Side-chain changes in a minibinder against an MqsR family toxin

The chemical problem is a mostly helical surface where greasy side chains lie among charged and polar ones, so a partner must cover the first kind without stranding the second. The target is a type II toxin-antitoxin system MqsR family toxin from Vibrio diazotrophicus. The binder has 63 residues, forming two helices joined by a loop.

Target: MDLSIDNNTAAYQLIIKGALVTVSEALITIKMCVAQGRFHLVPRAKNQSGMIELGLTFNTLKSVILNLTKNNYYSGPSKDFDQSDGEIWVYAEDLNGTEAYIKLKIFHVDSVAHTKCLSVHPSERSMGFVKD

Starting binder: MKKRKKKRKEFLRQALKVFREMVKEFEKGKDKKDKEGPIDIEFLIKLREDIMEVYKEMLEEEQ

A model of the two together, with the target as the first chain:
């Protein structure tokens, strides 16, 4: 088994073509995107107010996402309304007694996976999440 | 036909490659004072478990 990687920057980034088929694969992809700095929060008013209501900063949002498991899965994959590249995955989490709605999109820039958070706010209807 | 199996094997190959590079980067930067990043040893252990879960799921598909 060859374990040597001679490029420790762009070449070790996760490159996945085609649709991800399982929750487990999407979670790994999302977490690698976040851990390697390819994570973006969409700058819209509802996300700004949602972060405040949930008591989150950008750094703590990253930590929440890095701790998601299959138990947090709510829905996906689904396509964005604009038919753009990528697939949408929705998760639920309990943050200090508040159920959070977290909508993520995995997309690709030059074949390198990126993740953006499209929505983060208290859920508007129960998602049925039960904390372990 | 068998495209799903090939894609899952390729995903695992790439995920393991990236994981090994993350471990190397963690080991190089484990000198203190740069703790603001979200990557620590606990995260790497959990990520490895996530990767192993995909492997187990792939084996179960073969039955």
């Amino acid at each position: 088994m060859d374990l040597s990687i001679d490029n420790n920057t762009a070449a070790y980034q996760l490159i996945i073509k085609g649709a991800l088929v399982t929750v487990s694969e999407a979670l790994i992809t999302i977490k690698m995107c976040v851990a390697q700095g390819r994570f973006h929060l969409v700058p819209r008013a509802k996300n700004q107010s949602g972060m405040i209501e949930l008591g989150l900063t950008f750094n703590t949002l990253k930590s929440v996402i890095l701790n998601l498991t299959k138990n947090n899965y709510y829905s996906g994959p689904s396509k964005d309304f604009d038919q753009s590249d990528g697939e949408i995955w929705v998760y639920a989490e309990d943050l200090n007694g508040t159920e959070a709605y977290i909508k993520l999109k995995i997309f690709h820039v030059d074949s390198v996976a990126h993740t953006k958070c499209l929505s983060v706010h208290p859920s508007e209807r129960s998602m049925g999440f039960v904390k372990d | 036909m068998k495209k799903r199996k090939k894609k899952r094997k390729e995903f695992l190959r790439q995920a393991l490659k990236v994981f090994r590079e993350m471990v190397k980067e963690f080991e190089k930067g484990k000198d203190k004072k740069d703790k603001e990043g979200p990557i620590d040893i606990e995260f790497l252990i959990k990520l490895r478990e996530d990767i192993m879960e995909v492997y187990k799921e792939m084996l179960e598909e073969e039955q």

All structures and binding outcomes here are predictions from a modeled interface, not measurements. Each mutant is built on and compared with the reference, the best design so far, which is initially the starting binder.

Mutant 1. With Arg8 to Glu, Leu47 to Val and Glu53 to Asp, the binder is predicted to hold the target far less firmly. In helix 1, Arg8's salt bridge with target Glu25 gives way to two neighboring negative charges, a likely penalty. In helix 2, position 47 moves from target Met32 to Lys31, while Asp53 keeps the bridge to target Lys70.

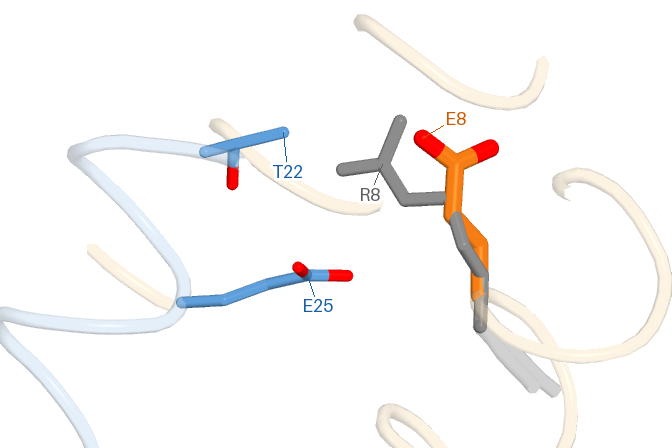
Arg8 to Glu near target Thr22 and Glu25, with the old side chain gray, the new one orange and target residues blue. In every panel, a dashed line is a polar contact in that particular model; the text follows the consensus of the predictions, so the two can differ.

Mutant 2. According to the model, Gln14 to Lys, Phe19 to Tyr and Ile51 to Leu decrease binding. Position 14 in helix 1 loses its hydrogen bond to the backbone of target Ile15, which may be the cost. Position 19 still only grazes target Met32, and position 51 in helix 2 stays against target Ile28.

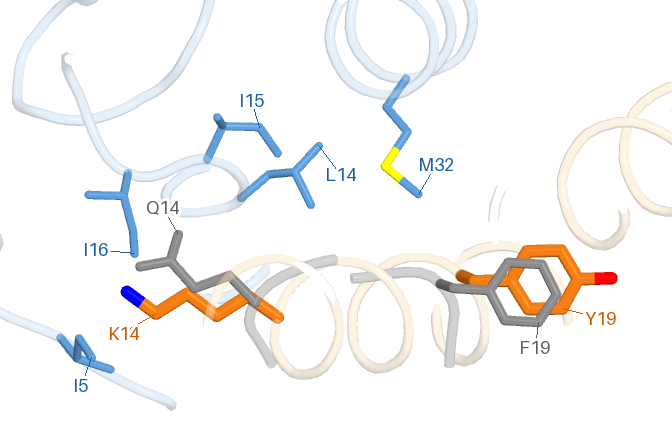
Gln14 to Lys and Phe19 to Tyr, with target Leu14, Ile15 and Met32.

Mutant 3. With Phe11 to Val, Arg20 to Trp and Lys24 to Val, all in helix 1, predicted binding comes out much weaker than for the reference. No reliable complex emerges. Arg20 and Lys24 have no lasting target contacts, whereas Phe11 covers target Ile16, Leu20, Glu25 and Ile28, probably too much surface for valine.

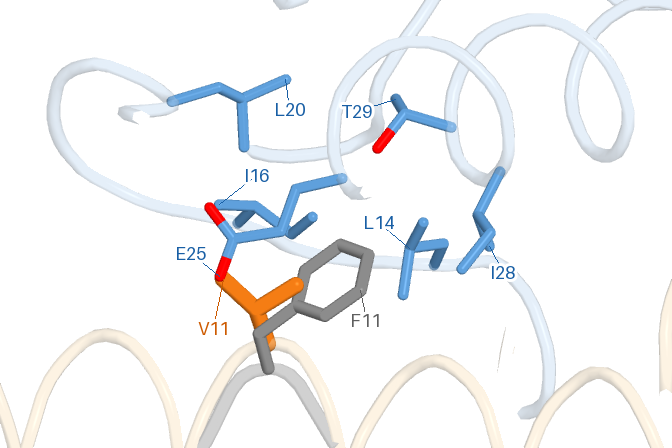
Phe11 to Val, overlaid on the reference pose, with target Ile16, Leu20, Glu25 and Ile28.

Mutant 4. Relative to the reference, Pro38 to Leu, Glu42 to Ser and Glu53 to Asp seem to favor complex formation in the model. In the loop, Pro38 touches target Ala35 and Leu66; leucine lies along Lys62, Ser63 and Leu66. Ser42 in helix 2 adds a hydrogen bond to target Asn67, and Asp53 retains target Lys70. The binder shifts, drawing Met22 away from target Met32 and Gln36. The new contacts plausibly outweigh that loss, and all three changes enter the reference.

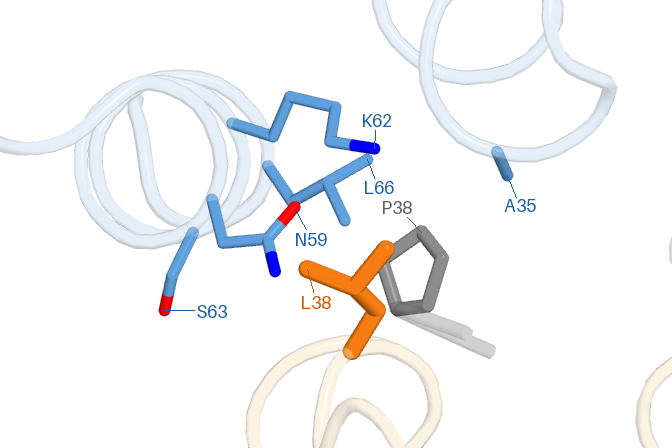
Pro38 to Leu, with target Ala35, Lys62, Ser63 and Leu66.

Mutant 5. With Phe11 to Ser, Lys46 to Glu and Ile51 to Leu, the binder is expected to grip far less firmly. Its placement becomes uncertain. Serine cannot match the ring's cover of target Glu25 and Ile28, and glutamate lacks the donor group with which Lys46, in helix 2, hydrogen-bonds to target Asn67. Either could be responsible.

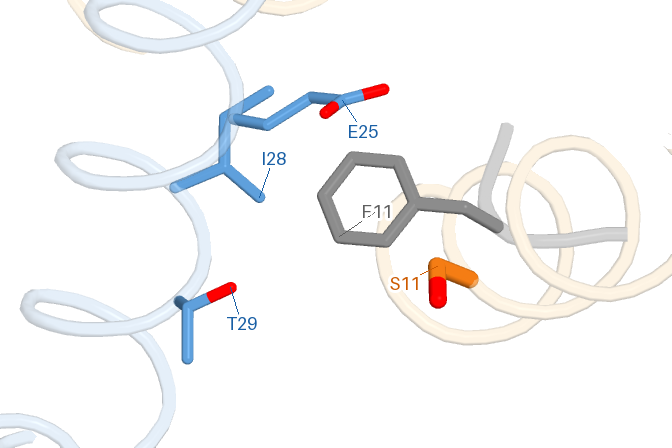
Phe11 to Ser, with target Glu25, Ile28 and Thr29.

Mutant 6. According to the model, Lys7 to Ala, Phe19 to Tyr and Met22 to Phe, all in helix 1, increase binding. Met22 only brushes target Ala35 and Gln36, whereas the broad ring of Phe22 rests on both and on Met32. This is the likeliest source of the gain, since Ala7 and Tyr19 make no stable target contact. All three changes are carried forward as the new reference.

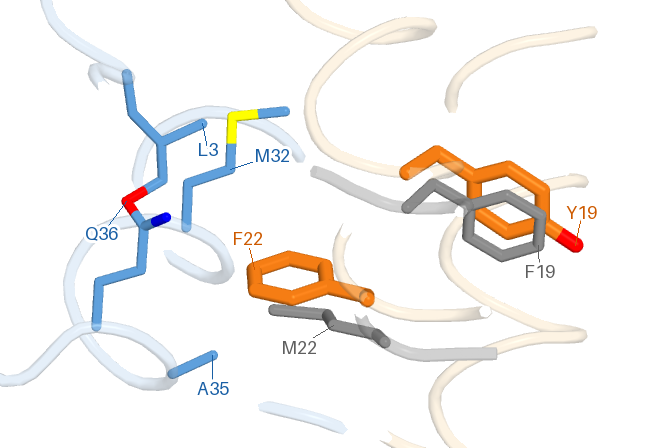
Met22 to Phe and Phe19 to Tyr, with target Met32, Ala35 and Gln36.

Mutant 7. With Lys3 to Ala, Arg8 to Ser and Ile41 to Lys, computed binding comes out weaker than for the reference. Positions 3 and 41 stay clear of the target. Ser8 hydrogen-bonds to target Glu25, but a neutral hydroxyl seems a poor substitute for arginine's charge pairing.

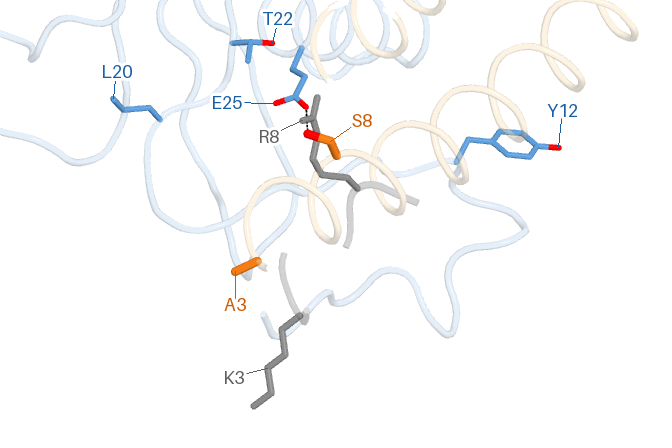
Arg8 to Ser and Lys3 to Ala, with target Leu20, Thr22 and Glu25.

Mutant 8. Relative to the reference, Lys3 to Ile, Phe43 to Ser and Glu57 to Tyr are predicted to disfavor complex formation. The binder docks differently. In helix 2, Ser43 keeps target Leu66 but loses Lys31, and position 57 trades its hydrogen bond with target Thr22 for packing on Lys17, Gly18 and Val21. That packing apparently fails to compensate.

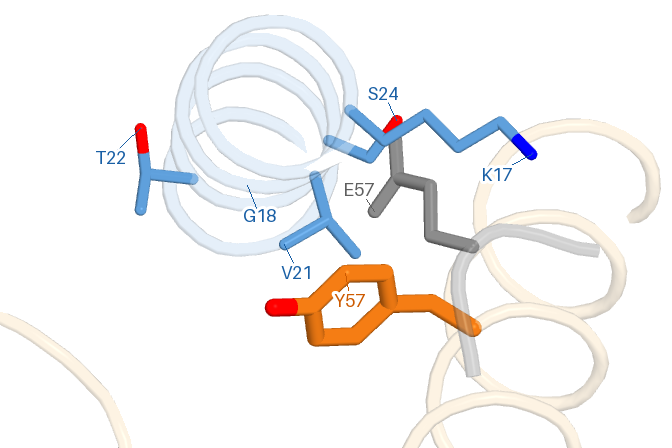
Glu57 to Tyr, with target Lys17, Gly18, Val21 and Thr22.

Mutant 9. With Arg8 to His, Glu21 to Leu and Glu36 to His, the modeled binder holds the target much less firmly. His8 hydrogen-bonds to target Glu25 without forming a salt bridge. In the loop, Glu36's hydrogen bond to target Asn59 and bridge to Lys62 give way to a contact with Leu3. Leu21 reaches target Ile5, but losing two charge pairs probably matters more.

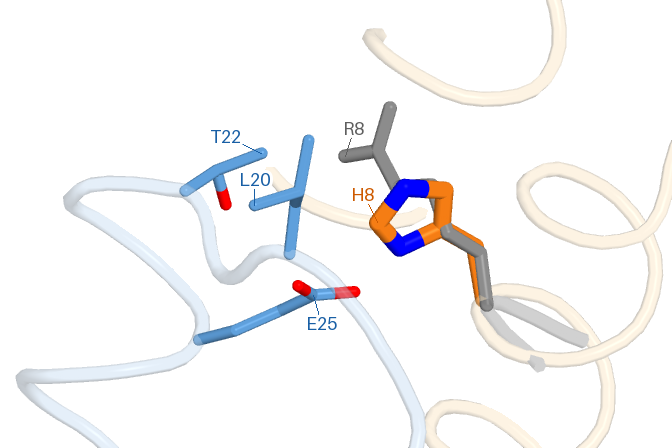
Arg8 to His, with the reference overlaid on the new pose, near target Thr22 and Glu25.

Mutant 10. According to the model, Arg4 to Trp, Phe22 to Ala and Asp53 to Glu sharply decrease binding. The pose shifts, and position 4 in helix 1 leaves target Leu20 for Gly18 and Ala19. Glu53 still pairs with target Lys70. Ala22 gives up target Met32, Ala35 and Gln36, which suggests that this patch needs a large side chain.

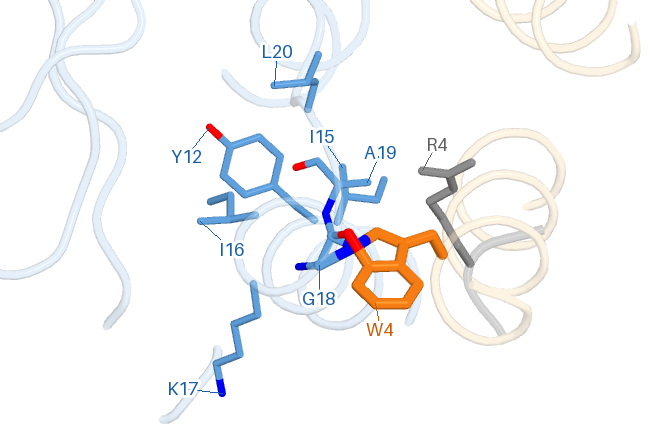
Arg4 to Trp, with target Gly18, Ala19 and Leu20.

Mutant 11. With Gln14 to His, Phe22 to Tyr and Glu57 to Asp, predicted binding falls below that of the reference. In a shifted pose, His14 meets target Thr9 and Tyr12. Tyr22 hydrogen-bonds to target Gln36 and touches Met1, Leu3 and Ala35, but leaves Met32. The shorter Asp57 loses the hydrogen bond to target Thr22. Either loss might offset the gains.

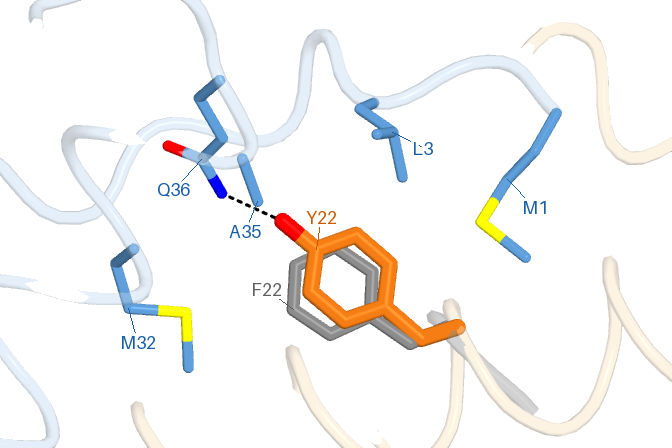
Phe22 to Tyr, with the reference overlaid on the new pose, near target Leu3, Met32, Ala35 and Gln36.

Mutant 12. Relative to the reference, Gln14 to Leu, Ala15 to Phe and Lys46 to Tyr seem to strongly disfavor complex formation in the model. No dependable pose is found. Ala15 in helix 1 sits just beside target Ile28 and Met32, where a ring may not fit. Tyrosine may also be too rigid to follow Lys46 along target Asn67 and Thr69.

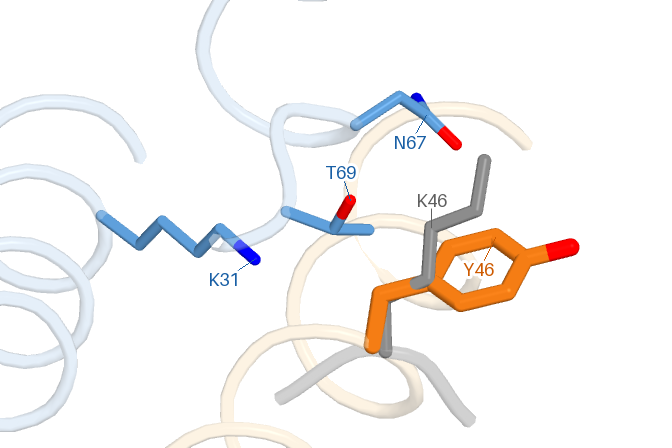
Lys46 to Tyr, overlaid on the reference pose, with target Lys31, Asn67 and Thr69.

Mutant 13. With Ala15 to Leu, Glu21 to Arg and Lys46 to Ala, the binder's predicted hold is far looser. The docking is again unresolved. Glu21 has no regular target partner in the reference, so crowding at position 15 or removal of lysine's link to target Asn67 is the likelier cause.

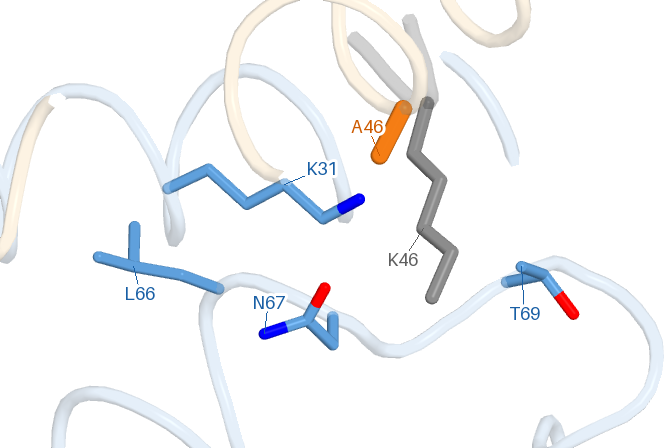
Lys46 to Ala, with target Leu66, Asn67 and Thr69.

Mutant 14. According to the model, Phe43 to Ile, Lys46 to Met and Asp50 to Ser, all in helix 2, greatly decrease binding. No trustworthy arrangement results. Methionine resembles lysine in length but lacks its amine, and serine cannot reproduce Asp50's salt bridge with target Lys31. The ring lying on target Lys31 and Leu66 also goes, so the cause cannot be isolated.

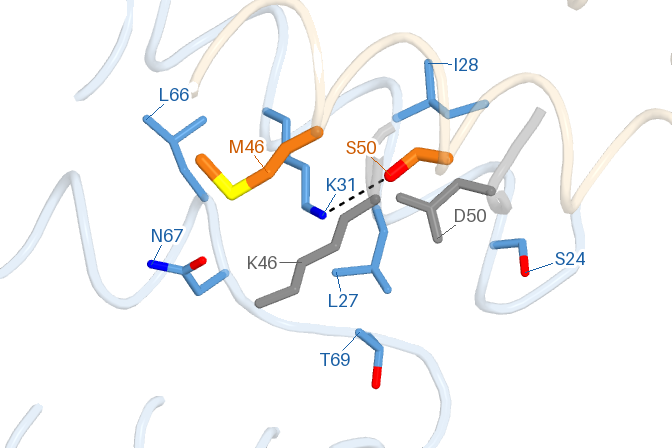
Lys46 to Met and Asp50 to Ser, with target Ile28, Lys31, Asn67 and Thr69.

Mutant 15. With Arg4 to Gln, Phe11 to Leu and Val54 to Leu, computed binding comes out weaker than for the reference. Gln4 keeps target Leu20, and Leu11 keeps target Glu25 and Ile28. In helix 2, position 54 exchanges target Ser24 for Ile28. These modest differences explain little directly, but the binder shifts and Phe22 loses target Met32 and Gln36, a possible indirect cost.

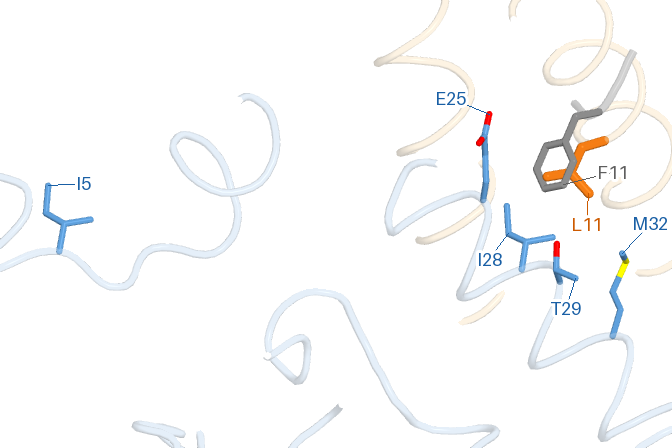
Phe11 to Leu, with target Glu25, Ile28 and Met32.

Mutant 16. Relative to the reference, Phe43 to Ala, Glu57 to His and Glu61 to Asp are expected to disfavor complex formation. Ala43 loses target Lys31, His57 touches target Thr22 without a hydrogen bond, and position 61 stays free. As the binder shifts, Phe22 moves from target Met32 and Gln36 to Lys31 and Leu66, perhaps filling the space the Phe43 ring vacates.

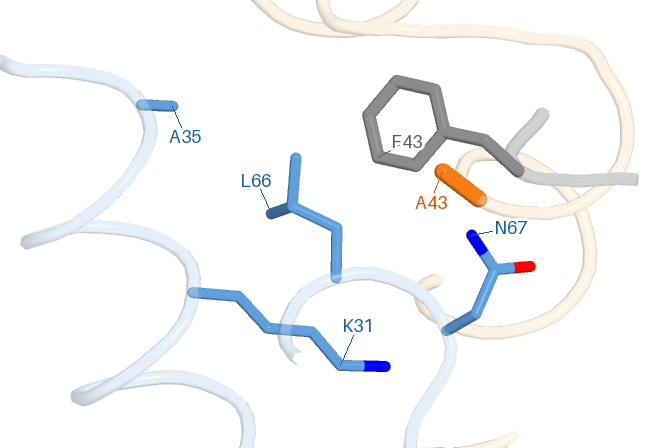
Phe43 to Ala, with target Lys31, Ala35 and Leu66.

The best design is mutant 6, predicted to bind far better than the starting binder. It carries Lys7 to Ala, Phe19 to Tyr, Met22 to Phe, Pro38 to Leu, Glu42 to Ser and Glu53 to Asp.

Final binder: MKKRKKARKEFLRQALKVYREFVKEFEKGKDKKDKEGLIDISFLIKLREDIMDVYKEMLEEEQ

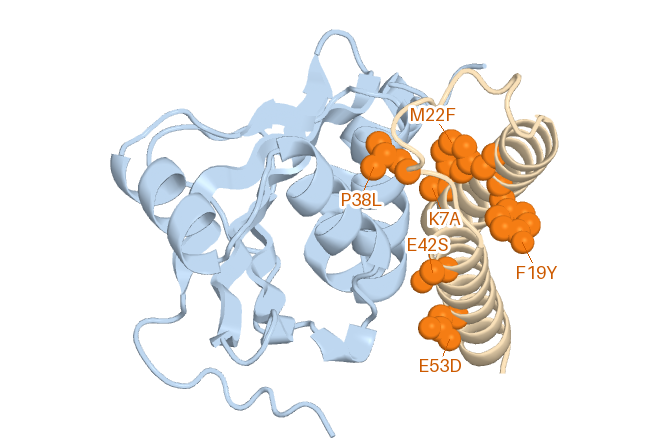
The final complex, with the target pale blue, the binder pale orange and side chains that differ from the start as orange spheres.

Because the changes come in groups, each position's preference is an inference. The predictions favor a hydrophobic center: binder Phe11, Leu47 and Ile51 on target Ile28, Val18 and Phe22 on target Met32, and Leu38 and Phe43 on target Leu66. Around it they favor complementary charges, with binder Arg8 facing target Glu25 and acids at binder positions 36, 50 and 53 facing target Lys62, Lys31 and Lys70. Hydrogen bonds complete the rim, from binder Ser42 and Lys46 to target Asn67 and from binder Glu57 to target Thr22.

On the binder, the predictions argue against shrinking the rings at 11, 22 and 43, enlarging Ala15, removing the positive charge at 8, and replacing Lys46 or Glu57. New contacts at the edges do not appear to repay the loss of this central packing or these polar pairs.